How does a nanobody grip a largely helical surface where oily side chains lie among both acids and bases? Its loops must cover the nonpolar patches without stranding a charge. The target here is a DUF1311 domain-containing protein from the Vibrio harveyi group.

Target sequence: MDDPKELTSIKEALVMQNLLSKGSSYVCKETAFQRCFGFDSTRKCEQALEPYTKSCQSLMAREIKKQKDKFDSKDALKNAFLFYTGCLMGTYAEENHFERTEVLQCMKSK

Starting nanobody: DVQLVESGGGLVHPGGSLRLSCAASGREANKYIMGWFRQAPGKDREFVAAISPSGRSTYYADSVQGRFTISRDNDKNSVYLQMNSLKPEDTAVYYCAATISWLLIEVPEAYGYWGRGTQVTVSS

Here is the predicted structure of the unmutated complex.
Amino acid sequence: MDDPKELTSIKEALVMQNLLSKGSSYVCKETAFQRCFGFDSTRKCEQALEPYTKSCQSLMAREIKKQKDKFDSKDALKNAFLFYTGCLMGTYAEENHFERTEVLQCMKSK
Amino acid sequence: DVQLVESGGGLVHPGGSLRLSCAASGREANKYIMGWFRQAPGKDREFVAAISPSGRSTYYADSVQGRFTISRDNDKNSVYLQMNSLKPEDTAVYYCAATISWLLIEVPEAYGYWGRGTQVTVSS
């Protein structure tokens, strides 16, 4: 119980579980994301991303496991969020024909 | 896990063409963005091109735009890089790589899976 490495691993697991349990809501809370993809609300955003959440969660978990040795725990969790967000955004954008450069520019401008 | 094996490298004269192939295997390989990177001796690894999981969207470095074409065949789990009008500056080891991060397609550190590379040499 008093192993510092085990305590760090438990905290990482809880943060990861929290990120995964929120599905798309963590991404959809970003006002810029709603605006640039044309969603009226967080709920509508979550409904639109729902078909991709499980697949992106699975892929994200593999990336974190693969890249954990390259980064400390802080960077690994940040990368997990970016990979999950990138997977959801990219999949939705491709299925709905949003252009990557235009979306990224929109998100920066506001 | 995804495993990547490149092929098609070789020696070619300036102005020539080569077609690189990347055979992907492993569960859900077709859900990844696939990229090509290259590394010349003494240089950092450089982004060349990437293609979306469906194959509908392609991205190119400015230095190869108009000369190189990336494509994929998800039935064969393969990605291709057609390289035309080759220049001595294109000489490098070319690597196939895979990522799920649409946000970081030009960044080598965002790619979790890499092939061993294939040598392309453009020389008189």

All structures and binding effects below are computed estimates, and only experiments could confirm them. Numbering runs sequentially along each chain, without an antibody scheme. Each round edits the incumbent, the best nanobody so far, in its binding loops CDR1, CDR2 or CDR3. Residues belong to the nanobody unless marked as the target's.

Q: What happens with Tyr32 to Trp in CDR1, plus Ser52 to Val and Gly55 to Asn in CDR2?

A: Computed binding goes down. In the starting design, Tyr32 rests against target Leu59, Ser52 hydrogen-bonds to target Glu94, and Gly55 grazes that same glutamate. Valine has no hydroxyl to continue the hydrogen bond, a plausible cost, but the variant's placement is uncertain and the edits cannot be separated.

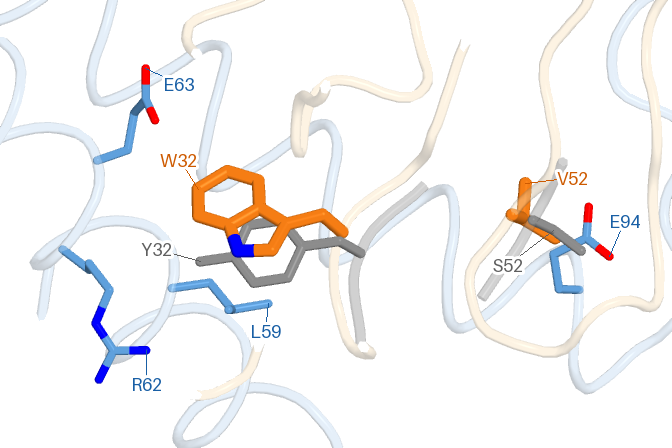
Tyr32 to Trp and Ser52 to Val near target Leu59, Arg62, Glu63 and Glu94, with old side chains gray, new ones orange and target residues blue. Throughout, dashed lines are the polar contacts of just the one model drawn; the text follows the consensus of the predictions, so the two can differ.

Q: How does Ile105 to Ser, in CDR3, fare?

A: The modelled interaction gets weaker. Ile105 lies against target Arg100, whose long side chain offers nonpolar surface as well as charge. Serine probably covers less of it, though no reliable pose is available to check.

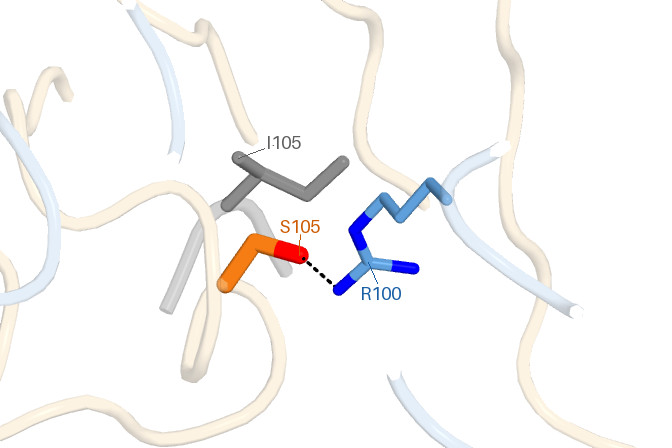
Ile105 to Ser beside target Arg100.

Q: What follows from Ser52 to Tyr, Tyr59 to Asp and Tyr111 to Glu?

A: Predicted binding is sharply reduced. Ser52 bonds to target Glu94, Tyr59 in CDR2 leans on target Arg100, and Tyr111 in CDR3 brushes target Gln67 and Lys70. Acids near those bases look reasonable, but they cost aromatic surface, while a ring at 52 may crowd the site. With the complex poorly defined, these remain guesses.

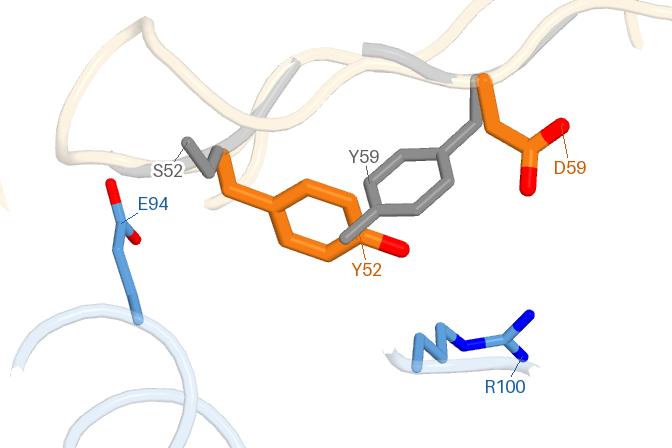
Ser52 to Tyr and Tyr59 to Asp near target Glu94 and Arg100, with the variant laid onto the earlier pose.

Q: What is the effect of Gly112 to Ile in CDR3?

A: The predicted effect is negative. Gly112 only skims target Glu63, Lys66 and Gln67. Isoleucine brings a branched hydrocarbon to this polar edge and restricts the backbone, either of which could matter, but its contacts cannot be assigned with confidence.

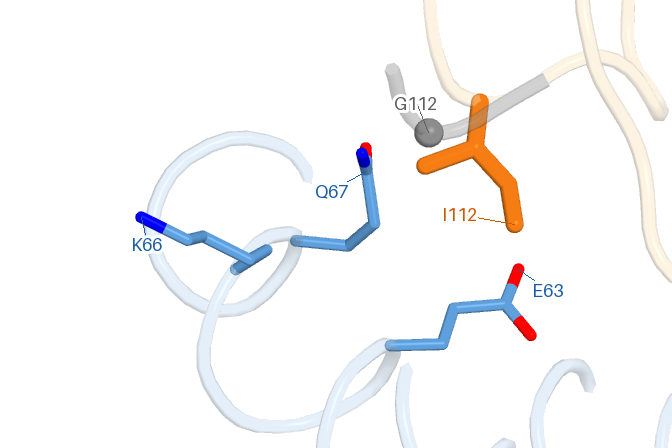
Gly112 to Ile near target Glu63, Lys66 and Gln67.

Q: What does Ser101 to Ile, also in CDR3, do?

A: It underperforms in silico. Ser101 sits against target Phe83, which might seem to invite an oily partner. The variant finds no dependable placement, however, suggesting that an aromatic neighbor is not reason enough to add hydrocarbon.

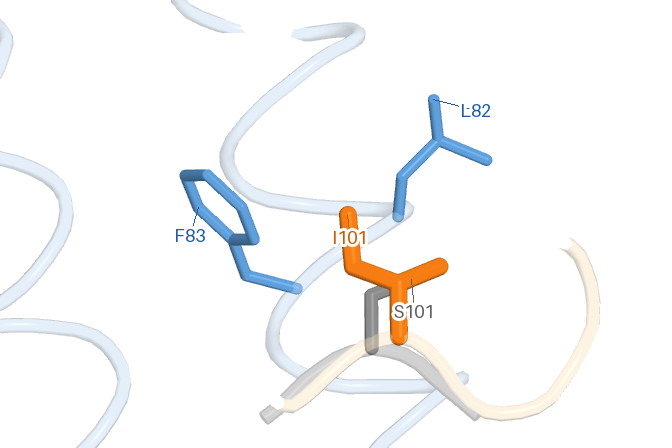
Ser101 to Ile beside target Leu82 and Phe83.

Q: And Gly112 to Asp?

A: Predicted binding is reduced. An aspartate could pair with target Lys66 or be repelled by target Glu63, and the uncertain pose establishes neither. Since oily and acidic replacements both lose, the position may need glycine's small size or backbone freedom.

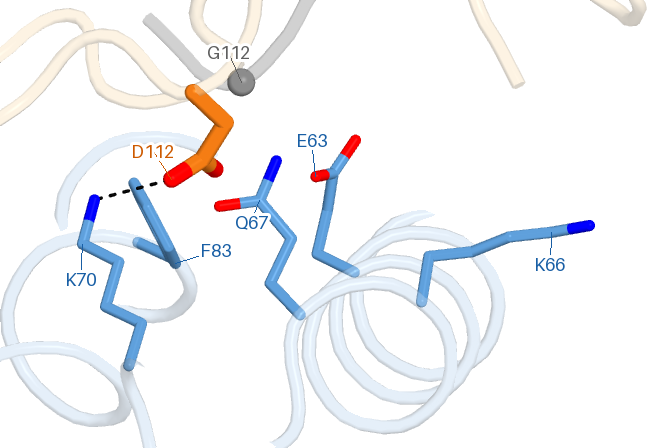
Gly112 to Asp near target Glu63, Lys66, Gln67 and Lys70.

Q: How does Ser101 to Leu compare with the incumbent?

A: Computed binding goes down. Leucine branches farther from the backbone than isoleucine, yet it too leaves no trustworthy picture of the contact serine makes with target Phe83. The position of the branch therefore seems an insufficient explanation.

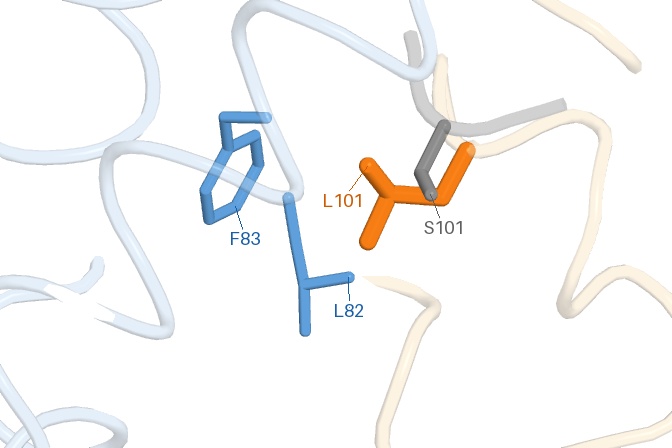
Ser101 to Leu beside target Leu82 and Phe83.

Q: What comes of Gly55 to Asn, Ile100 to Leu and Leu104 to Met?

A: The modelled interaction gets weaker. Ile100 in CDR3 nestles among target Leu59, Met60, Glu63 and Phe83. Gly55 has only a glancing contact with target Glu94, as does Leu104 with target Phe83 and Arg100. Reshaping the well-surrounded isoleucine could spoil its fit, but the new pose is doubtful and any of the edits could be responsible.

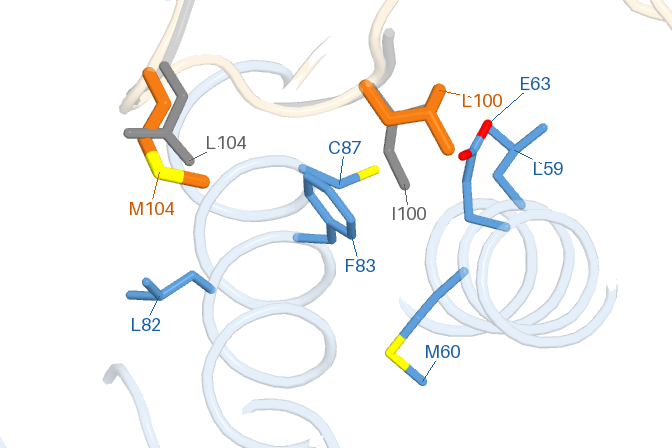
Ile100 to Leu and Leu104 to Met near target Leu59, Met60, Glu63, Leu82 and Phe83.

Q: What about Ser101 to Asn?

A: Predicted binding is greatly improved, and this variant becomes the incumbent. Asparagine lies against target Phe83 just as serine does, so its own contacts do not explain the gain. It is close to leucine in size but ends in a polar amide, which may help set the loop's shape in a way the hydrocarbons cannot.

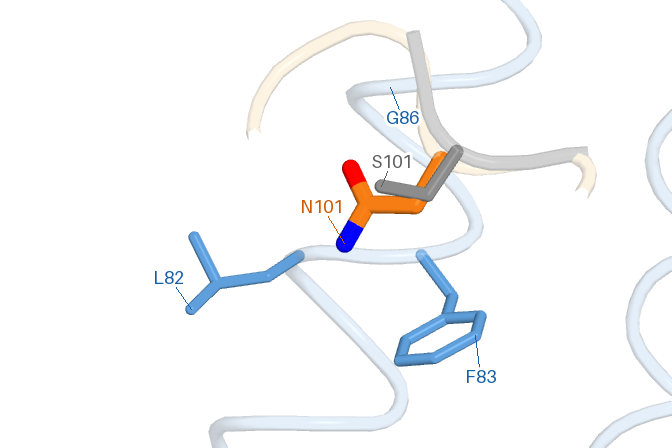
Ser101 to Asn near target Leu82, Phe83 and Gly86.

Q: With Asn101 in place, how does Ile100 to Arg perform?

A: It underperforms badly in silico. In the incumbent, Ile100 touches target Leu59, Met60, Glu63, Phe83 and Cys87, and makes a backbone-to-backbone hydrogen bond with that cysteine. A long, charged arginine probably suits this mostly nonpolar pocket poorly, despite the nearby acid, though its placement is unresolved.

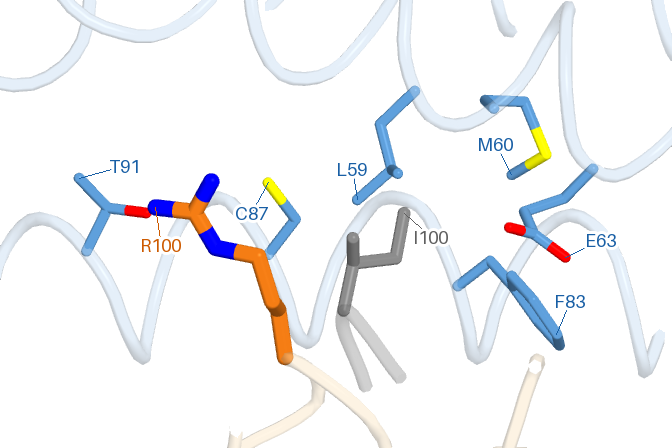
Ile100 to Arg among target Leu59, Met60, Glu63, Phe83 and Cys87.

Q: What results from Arg56 to Val, Asn101 to Trp and Tyr111 to His?

A: The predicted effect is strongly negative. The incumbent's Arg56, in CDR2, forms a salt bridge with target Glu94, hydrogen-bonds to its backbone and lies against target His97. Valine has neither the charge nor the reach for that role. Tryptophan adds considerable bulk beside target Phe83, and histidine alters a slight contact with target Gln67 and Lys70. No credible pose emerges to apportion the loss.

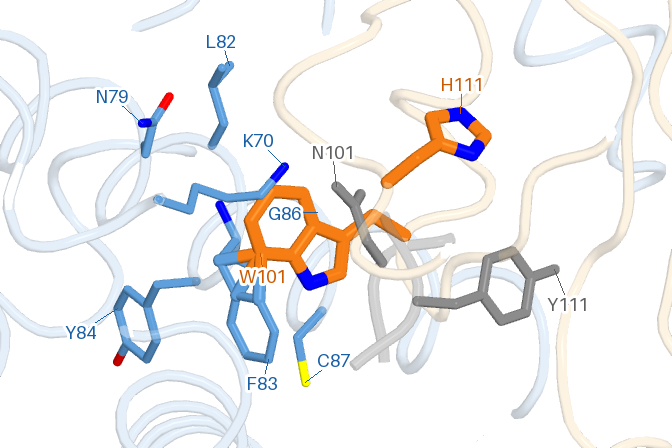
Asn101 to Trp and Tyr111 to His near target Lys70, Leu82, Phe83 and Gly86.

Q: How do Glu28 to His in CDR1, with Glu109 to Gln and Tyr113 to Pro in CDR3, affect the design?

A: Computed binding goes down steeply. His28 still touches target Arg62 but lacks Glu28's salt bridge. Gln109 gives up faint contacts with target Gln67, Lys70 and Phe83, and Pro113 merely grazes target Lys66, where tyrosine lies against both it and target Glu63. Tyr32 gains a hydrogen bond to target Glu63, but Arg27's backbone bond to target Arg62 and Ser57's bond to target Glu94 disappear. Together, the losses seem to outweigh that gain and the removal of Arg27's like-charge contact with target Arg62.

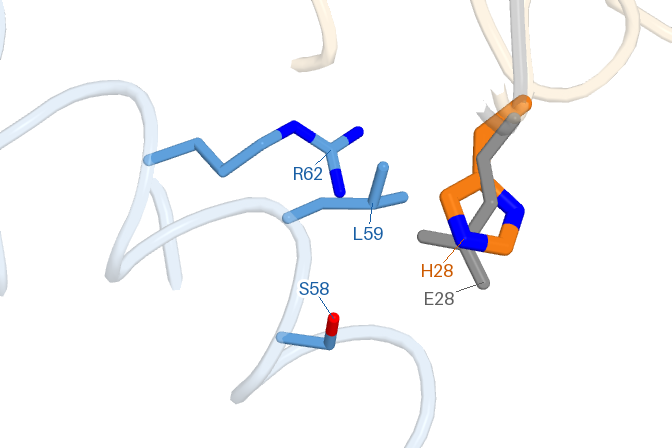
Glu28 to His near target Ser58, Leu59 and Arg62.

Q: What happens with Arg27 to Lys, Asn101 to Ser and Ile105 to Pro?

A: The modelled interaction gets much weaker, and the pose becomes unreliable. Lysine keeps the positive charge of Arg27, which bonds through its backbone to target Arg62. Serine undoes the favorable edit beside target Phe83, a likely contributor, while proline may both bend CDR3 and uncover target Arg100.

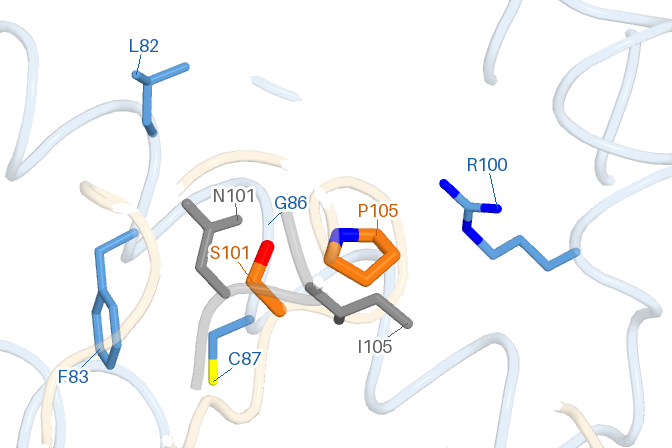
Asn101 to Ser and Ile105 to Pro near target Leu82, Phe83 and Arg100.

Q: What does Tyr111 to Phe do on its own?

A: Predicted binding is greatly reduced. Only a hydroxyl is removed. The ring still brushes target Gln67 but no longer target Lys70, and in CDR2 Ser57 loses its hydrogen bond to target Glu94. Such slight local contacts hardly explain the drop, so the hydroxyl may support the nanobody's own loop structure.

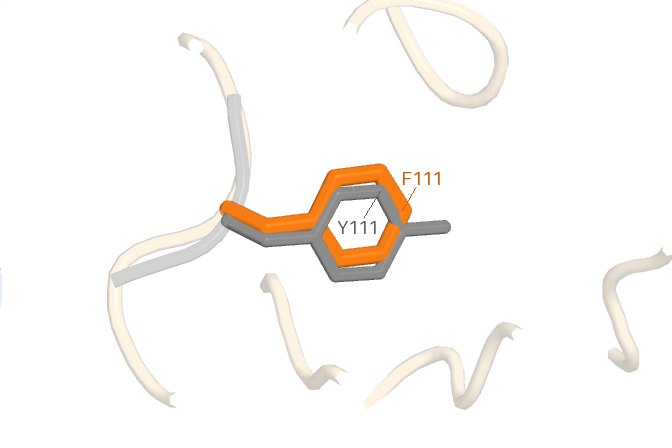
Tyr111 to Phe, with no target residue close enough to be drawn.

Q: How does Glu106 to Ile, in CDR3, turn out?

A: Computed binding falls a long way. Glu106 forms a salt bridge with target Arg100, whereas isoleucine makes no lasting contact with the target. Ser57's bond to target Glu94 also goes. The arginine appears to need a charged partner as well as nonpolar cover.

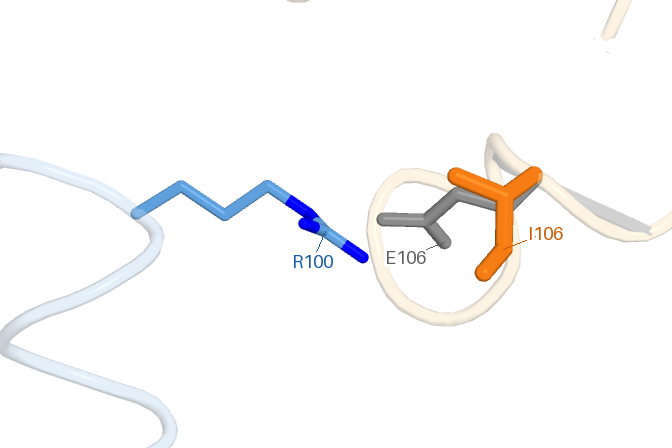
Glu106 to Ile beside target Arg100.

Q: What follows from Ser52 to Asn, Arg56 to Trp and Tyr111 to Phe?

A: The trio underperforms heavily in silico. Asn52 touches target Glu94 without serine's hydrogen bond, Trp56 only skims it in place of arginine's salt bridge and backbone bond, and Ser57 lets go too. Stripping these polar partners probably hurts. However, Phe111, again just brushing target Gln67, causes a large loss alone, so the cost of the CDR2 edits is unknown.

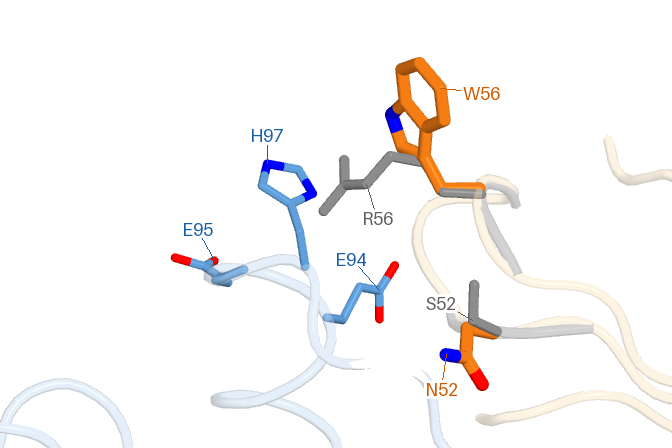
Arg56 to Trp and Ser52 to Asn near target Glu94, Glu95 and His97.

Q: What is the result of Tyr32 to Arg, Pro108 to Ala and Glu109 to Asp?

A: The modelled interaction gets stronger, and all three edits join the incumbent. Arg32 trades tyrosine's contact with target Leu59 for a salt bridge to target Glu63, despite approaching the like-charged target Arg62. Asp109 turns a marginal contact into a salt bridge and a backbone hydrogen bond with target Lys70. Neither residue at 108 steadily touches the target. Glu28 now meets target Leu59, while Arg27 loses its backbone bond to target Arg62. The new charge pairs are a plausible cause, though no edit is tested alone.

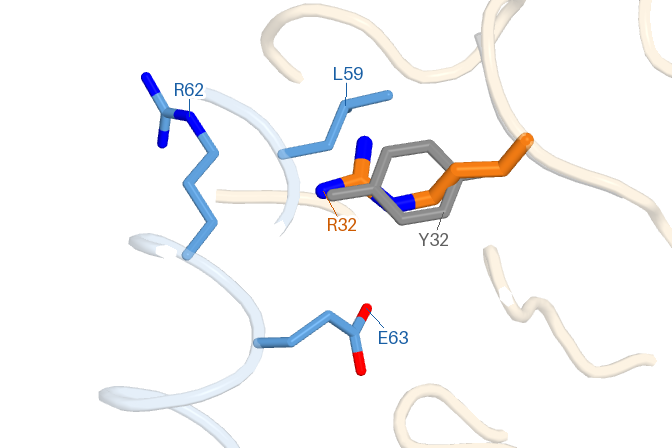
Tyr32 to Arg near target Leu59, Arg62 and Glu63.

Q: How does Tyr113 to Glu change matters?

A: The predicted effect is large and negative. Glutamate keeps tyrosine's contact with target Lys66 and adds a salt bridge, but also comes close to the acidic target Glu63. Elsewhere, Asp1 reaches target Lys66 and Arg32 moves clear of target Arg62, while Arg56's close packing and Ser57's hydrogen bond with target Glu94 are lost. Repulsion and the missing ring may together outweigh the new charge pair.

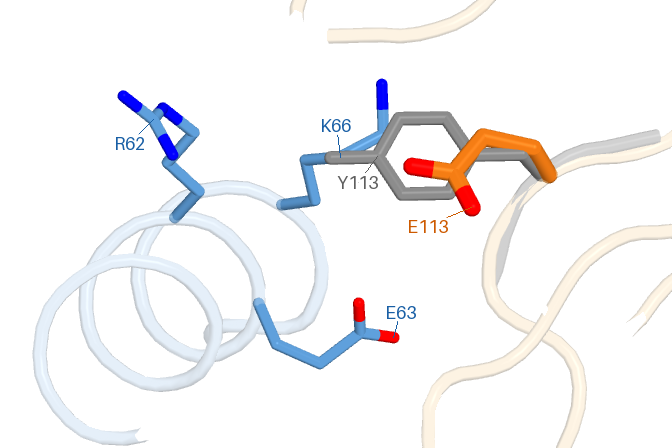
Tyr113 to Glu near target Arg62, Glu63 and Lys66.

Q: What comes of Arg56 to Ser, Trp102 to Asn and Leu104 to Val?

A: Predicted binding is severely reduced. Trp102 in CDR3 spreads across target Met89, Gly90, Ala93, Arg100 and Val103, a surface asparagine is too small to cover. Serine cannot keep Arg56's salt bridge to target Glu94, and valine shortens the side chain touching target Leu82. Each could contribute, and the variant has no convincing placement.

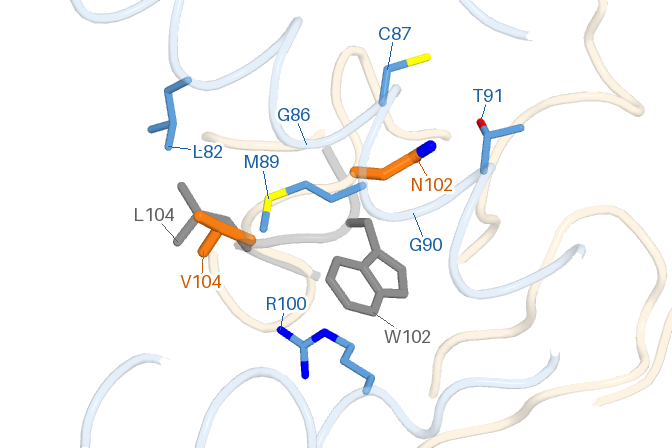
Trp102 to Asn and Leu104 to Val near target Leu82, Met89, Gly90 and Arg100, with the variant laid onto the earlier pose.

The best design overall carries Tyr32 to Arg, Ser101 to Asn, Pro108 to Ala and Glu109 to Asp. Its predicted binding is far better than the starting nanobody's, and its interface is modelled with confidence.

Final nanobody: DVQLVESGGGLVHPGGSLRLSCAASGREANKRIMGWFRQAPGKDREFVAAISPSGRSTYYADSVQGRFTISRDNDKNSVYLQMNSLKPEDTAVYYCAATINWLLIEVADAYGYWGRGTQVTVSS

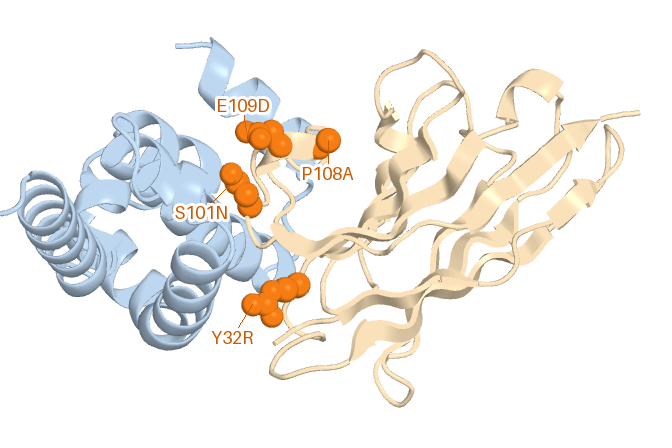
The final complex, with the target pale blue, the nanobody pale orange and side chains that differ from the start as orange spheres.

Against this target, the predictions favor a largely nonpolar CDR3 core: Ile100 against target Leu59, Met60 and Cys87, the broad Trp102 ring and Leu103 around target Met89, and Leu104 by target Leu82. Position 101 is the exception, preferring polar asparagine beside target Phe83 to serine, leucine or isoleucine.

Around that core, they favor matched partners for the target's charges. Target Arg100 takes the acid of Glu106 and cover from Ile105 and Tyr59. Target Glu94 takes Arg56 and the small hydroxyl side chains of Ser52, Ser54 and Ser57. Glu28, Arg32 and Asp109 pair with target Arg62, Glu63 and Lys70 respectively, although support for these pairs and for the CDR2 residues comes from contacts and combined edits.

The predictions argue against a charge in the pocket at 100, a small polar residue at 105, and an acid at 113, where a gained salt bridge comes with a like charge nearby. They also favor keeping Tyr111 and Gly112, which hardly touch the target yet are costly to change.